# Recognition of a NUDIX protein by a helical minibinder

The target is a NUDIX domain-containing protein from Actinomadura litoris, and the sequence shown may be one domain of it.

Target sequence: MTDVYRKVSALVVRDGCVLTITASRHPDIYCMPGGPAVEGESHEATLDRELAAELGTGLAGLTYVDRFEAVSGIDGALVLTELYRVELTGEPAAVQPGRALRWVHPFDQDVEVSTSVHGVLHHAIGAGLLHAALDQPPHPA

The starting binder has 72 residues: SEAEEFAAAVLRFLERNGDRLTPDEVEFLIRQVLRALERVDDPEERAALLEALDRAYGFFMEARDRALRARQ

The site combines a loop, P106 to V113, with a helical surface that includes H118, L121, H122, I125, G126, H131, L134 and D135. The binder meets it with its second and third helices. Below, residues numbered above 100 belong to the target and all others to the binder. Each variant is compared with the parent sequence, the best design up to that point. All structures and effects are model predictions, and none has been tested by experiment.

## 1. R64->K

R64, on the binder's third helix, lies against Q109 and hydrogen-bonds to H118 and the V111 backbone. Lysine is expected to leave affinity about unchanged, so the parent stays. K64 keeps the Q109 and V111 contacts but gives up H118, suggesting that this last bond is dispensable.

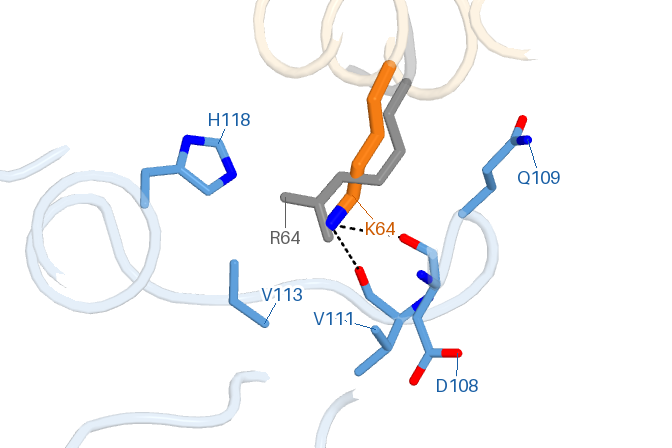
R64->K near target D108, Q109, V111, V113 and H118, with the old side chain gray, the new one orange and target residues blue. The close-ups each come from a single predicted structure, whose polar contacts are dashed; the text goes by what most predictions agree on, which may be fewer bonds.

## 2. L37->F/Y57->H

L37, on the second helix, only grazes H131. Y57, on the third, hydrogen-bonds to the P106 backbone and nestles among P106, F107, L121, H122 and I125. The pair is predicted to destabilize the complex greatly, and no reliable binding arrangement emerges. The smaller, more polar histidine probably fills the tyrosine's site poorly, though the phenylalanine may also contribute.

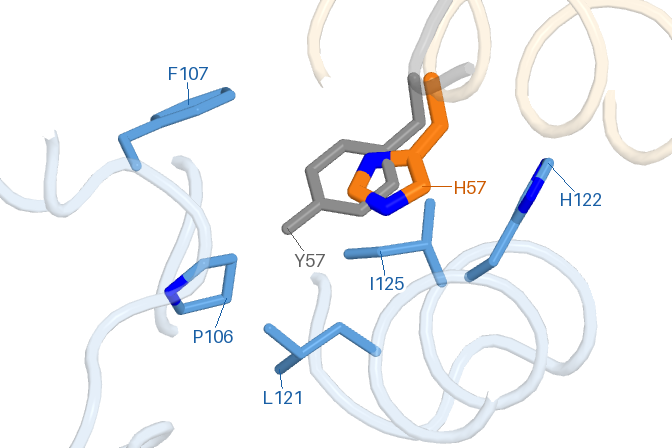
Y57->H, overlaid on the parent's pose, with target P106, F107, L121, H122 and I125.

## 3. R64->Y

This variant puts an aromatic ring in place of the arginine that reaches Q109, V111 and H118. It is expected to reduce affinity sharply, and the binder cannot be placed with confidence. A flexible, positively charged side chain can offer hydrogen bonds to the loop's backbone carbonyls, a job for which stiff, neutral tyrosine seems ill suited.

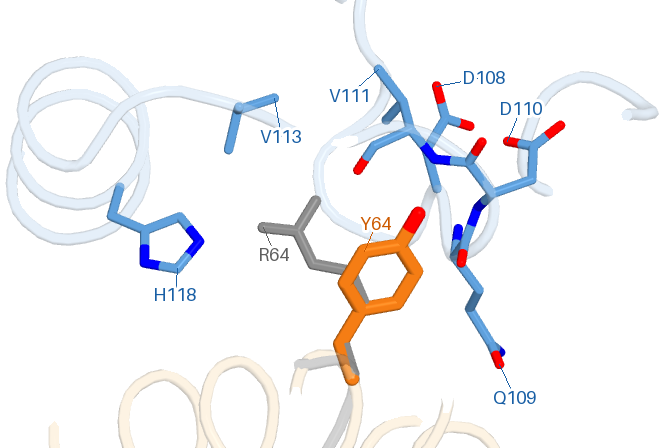
R64->Y, overlaid on the parent's pose, with target D108, Q109, D110, V111, V113 and H118.

## 4. E38->I/R64->I

E38, on the second helix, sits near the similarly charged D135, while R64 bonds to V111 and H118. Changing both to isoleucine is predicted to destabilize the complex severely, leaving its geometry uncertain. Isoleucine cannot hydrogen-bond through its side chain, so the loss at 64 plausibly outweighs any relief of repulsion at 38. The two effects are not separated here.

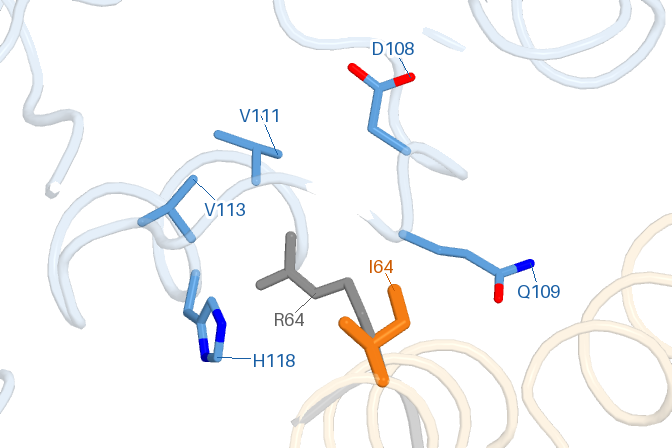
R64->I, overlaid on the parent's pose, with target D108, Q109, V111, V113 and H118.

## 5. A67->K

A67, about a turn beyond R64, has no persistent contact with the target. Lysine is expected to enhance affinity, and the variant becomes the parent sequence.

K67 hydrogen-bonds to Q109 and forms a salt bridge with D110. R71 trades its bond to the Q109 backbone for a salt bridge with D110, R64 gains a bond to the D108 backbone, and F60 meets Q109. Added reach and positive charge appear to complement this acidic loop.

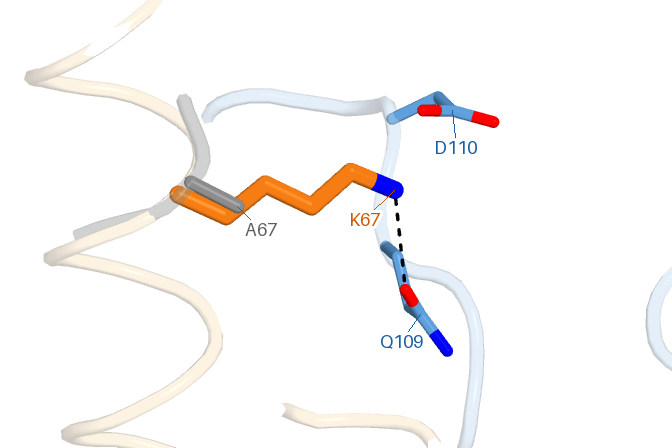
A67->K with target Q109 and D110.

## 6. F60->Y

F60, on the third helix, rests against F107 and Q109. Adding a hydroxyl is predicted to destabilize the complex, and phenylalanine is retained. Y60 gains a hydrogen bond to the F107 backbone and still touches that residue, but it loses Q109, and Y57 loses F107. The new bond apparently does not repay the disturbed packing.

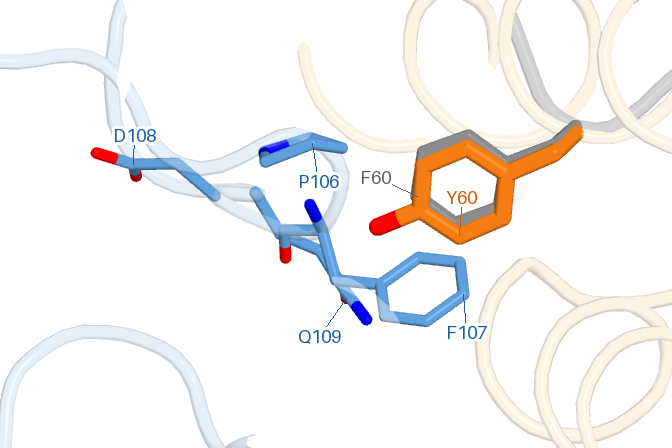
F60->Y with target P106, F107, D108 and Q109.

## 7. D54->V/R64->M

D54, on the third helix, hydrogen-bonds to H122. R64 now bonds to the backbone of D108 and V111 and lies against Q109. A large reduction in affinity is expected, with no dependable model of the complex. Methionine is long and flexible but lacks arginine's charge and donor groups. That fits the earlier results at 64, although this pair alone cannot clear the valine.

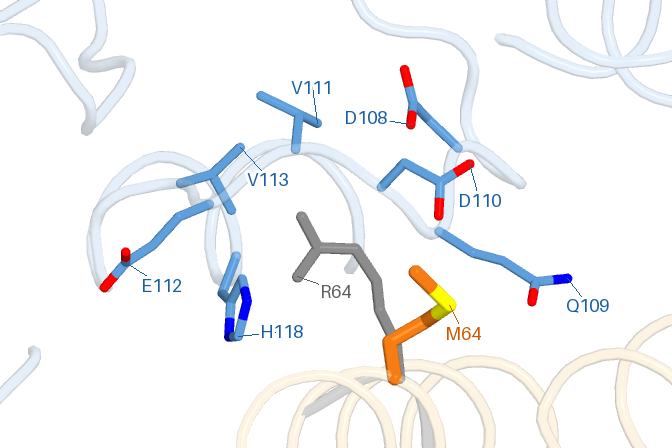
R64->M, overlaid on the parent's pose, with target D108 through V113 and H118.

## 8. I30->V

I30, on the second helix, touches the F107 ring. Shortening it by a carbon is predicted to stabilize the complex, and V30 is carried forward. Valine still touches F107, while R64 loses its packing against Q109. A smaller side chain may let the helices settle more comfortably, but the contacts do not explain the gain.

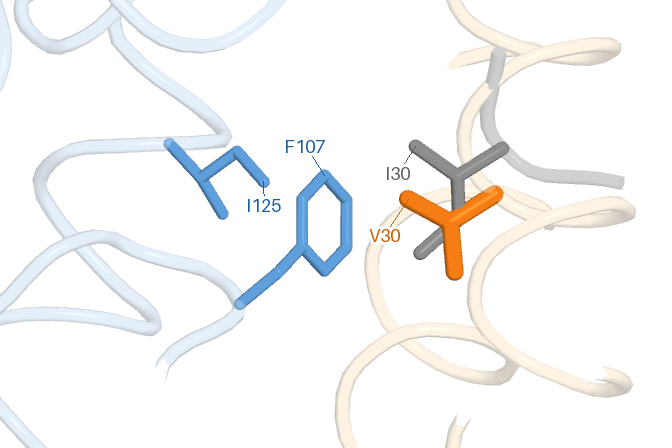
I30->V with target F107 and I125.

## 9. D54->V/R64->K

In the parent, D54 makes a backbone hydrogen bond with H122, and R64 bonds to H118 and the backbone of D108 and V111. Together the mutations are expected to enhance affinity, and both enter the parent sequence.

V54 packs against H122 and I125. K64 preserves the backbone bonds and lies along D108, Q109 and V111. On the second helix, R31 moves from F107 to D135, and L34 gains contact with H131 and D135. Valine plausibly suits the nonpolar surface around I125 better than aspartate, though this variant does not apportion the credit. Its acceptance here also points to methionine as the problem in variant 7.

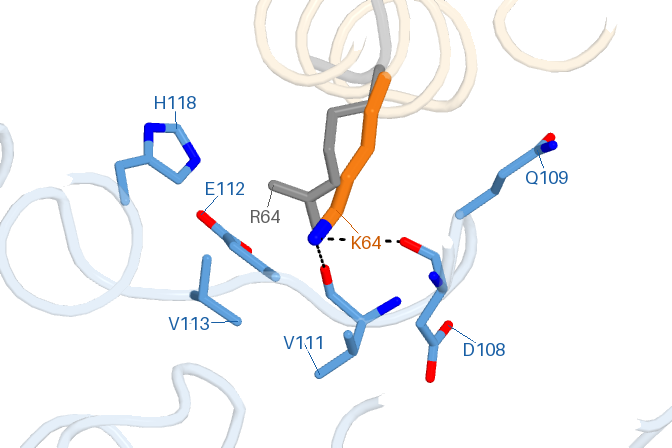
R64->K with target D108, Q109, V111, E112, V113 and H118.

## 10. L50->R

L50, on the third helix, lies over G126. Arginine is predicted to destabilize the complex and is not kept. R50 maintains that contact and adds a hydrogen bond to the G126 backbone. However, L53 loses H131, R35 loses its salt bridge with D135, and R31 shifts from D135 toward F107 and Q136. Accommodating the long, charged side chain may unsettle this end of the interface.

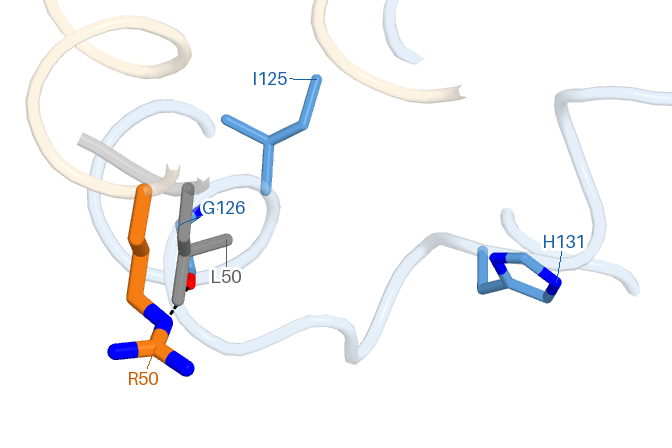
L50->R with target I125, G126 and H131.

## 11. Q72->N

Q72, the binder's last residue, just brushes E112. With asparagine, predicted affinity is essentially the same, and the parent stands. N72 makes no lasting contact, consistent with a terminus that contributes little.

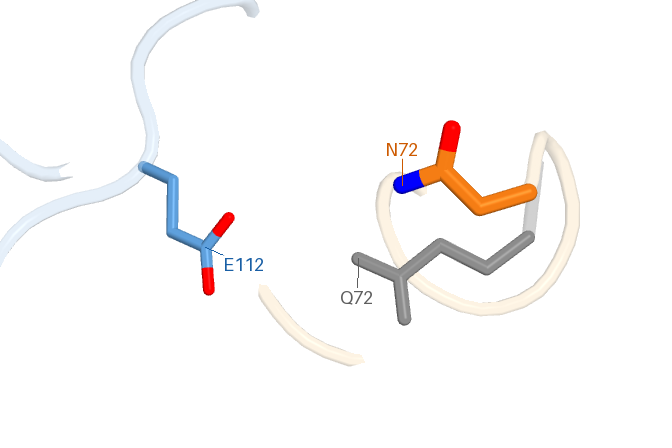
Q72->N with target E112.

## 12. R31->E/L53->F

R31 hydrogen-bonds to the L134 backbone and lies against D135, while L53 fits among I125, H131 and L134. The combination is expected to reduce affinity greatly. The binder adopts a different pose in which neither new residue holds a contact. Glutamate could repel D135 and phenylalanine could crowd the leucine's niche, so either may be responsible.

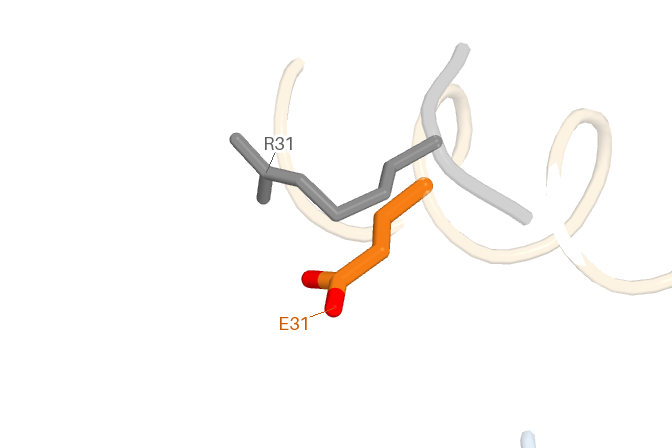
R31->E, with the parent binder overlaid on the variant's pose and no target residue near enough to draw.

## 13. L34->K/V54->I

L34 packs against H131, L134 and D135, and V54 against H122 and I125. This pair is predicted to destabilize the complex strongly. The binder again sits differently, with neither K34 nor I54 steadily engaged. Placing a charge against L134 is the likelier cost, but extra bulk at 54 cannot be ruled out.

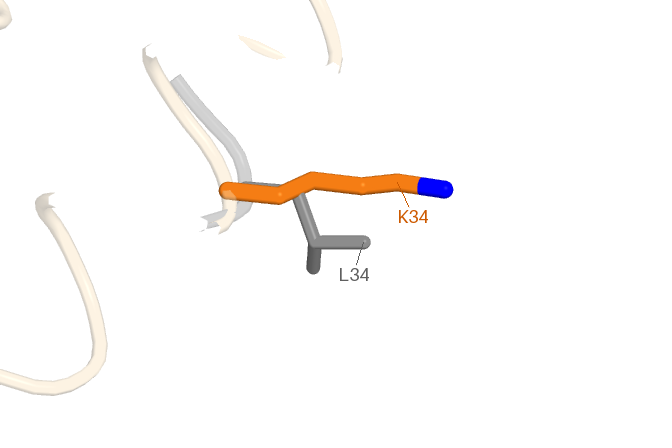
L34->K, with the parent binder overlaid on the variant's pose and no target residue near enough to draw.

## 14. E27->Y

E27, on the second helix, leans on F107. Tyrosine is expected to reduce affinity substantially, so glutamate stays. Y27 still touches F107, and V54 gains a backbone hydrogen bond with H122, but R31 and L34 lose D135 and L50 loses G126. The bulky ring may nudge the binder out of register, although these changes only partly explain so large an effect.

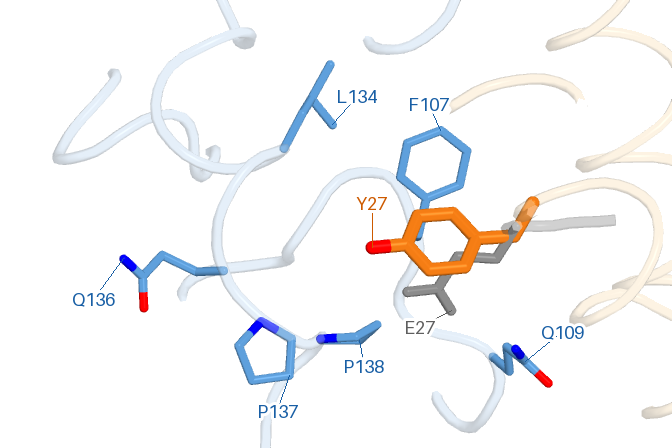
E27->Y with target F107, Q109, L134, Q136, P137 and P138.

## 15. R35->T

R35, on the second helix, forms a salt bridge with D135. Threonine is predicted to leave the complex about as stable, and the parent is unchanged. T35 has no regular partner, and R31 moves from D135 to F107. The salt bridge seems to add little, perhaps because water competes for both charges.

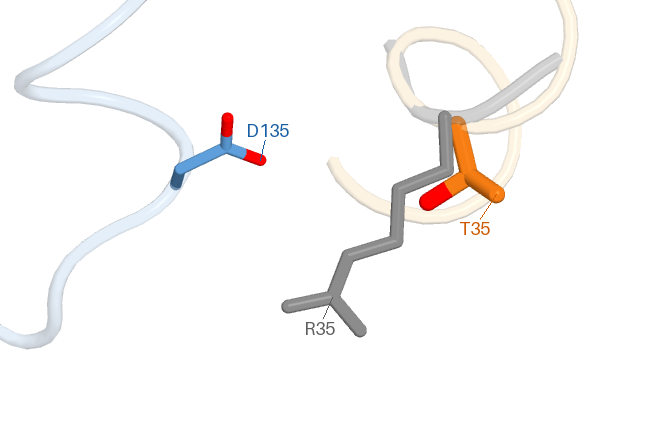
R35->T with target D135.

## 16. K64->R

K64 bonds to the backbone of D108 and V111 and runs alongside D108, Q109 and V111. Restoring arginine is expected to make little difference to affinity, so lysine remains. R64 shows steady contact only with Q109, which suggests that positive charge matters more than any particular bond. Because this variant retains V54, it also points to D54->V as the main source of the gain in variant 9.

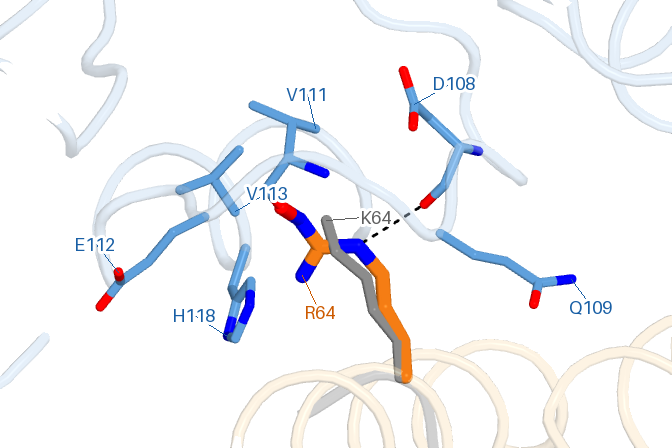
K64->R with target D108, Q109, V111, E112, V113 and H118.

## The resulting design

The best design is variant 9, which carries I30->V/D54->V/R64->K/A67->K. It is predicted to bind far more strongly than the starting design, with a confidently modelled interface.

Final sequence: SEAEEFAAAVLRFLERNGDRLTPDEVEFLVRQVLRALERVDDPEERAALLEALVRAYGFFMEAKDRKLRARQ

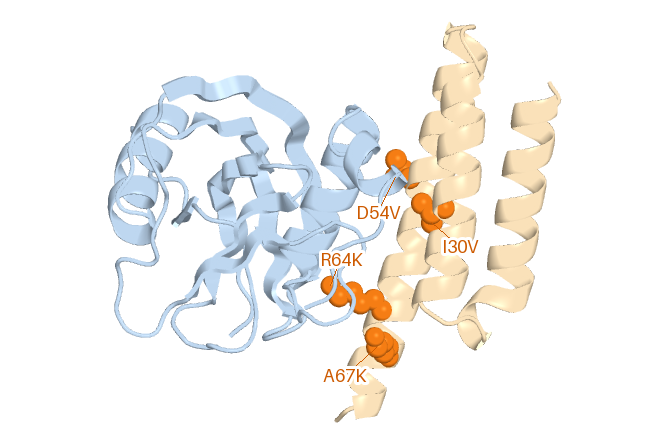
The final complex, with the target pale blue, the binder pale orange and side chains that differ from the start as orange spheres.

## What this target wants from a binder

The predictions favor a closely fitted, largely nonpolar center. Binder Y57 spans target P106, F107, L121, I125 and L134, with F60 and a small V30 also meeting F107. Valine at 54 covers H122 and I125, and leucines at 34, 50 and 53 line the helical surface. Support for keeping L34, L53, Y57 and the neighboring R31 is less direct, since each was changed only as part of a pair.

At the acidic loop, the predictions favor long, positively charged side chains: lysine or arginine at 64, and lysine at 67, which joins R71 at target D110. Positions 35 and 72 appear more forgiving.

The models disfavor uncharged replacements at 64, tyrosine at 27 or 60, and arginine at 50. On this surface, an extra hydrogen bond is not predicted to pay when it comes at the expense of the surrounding packing.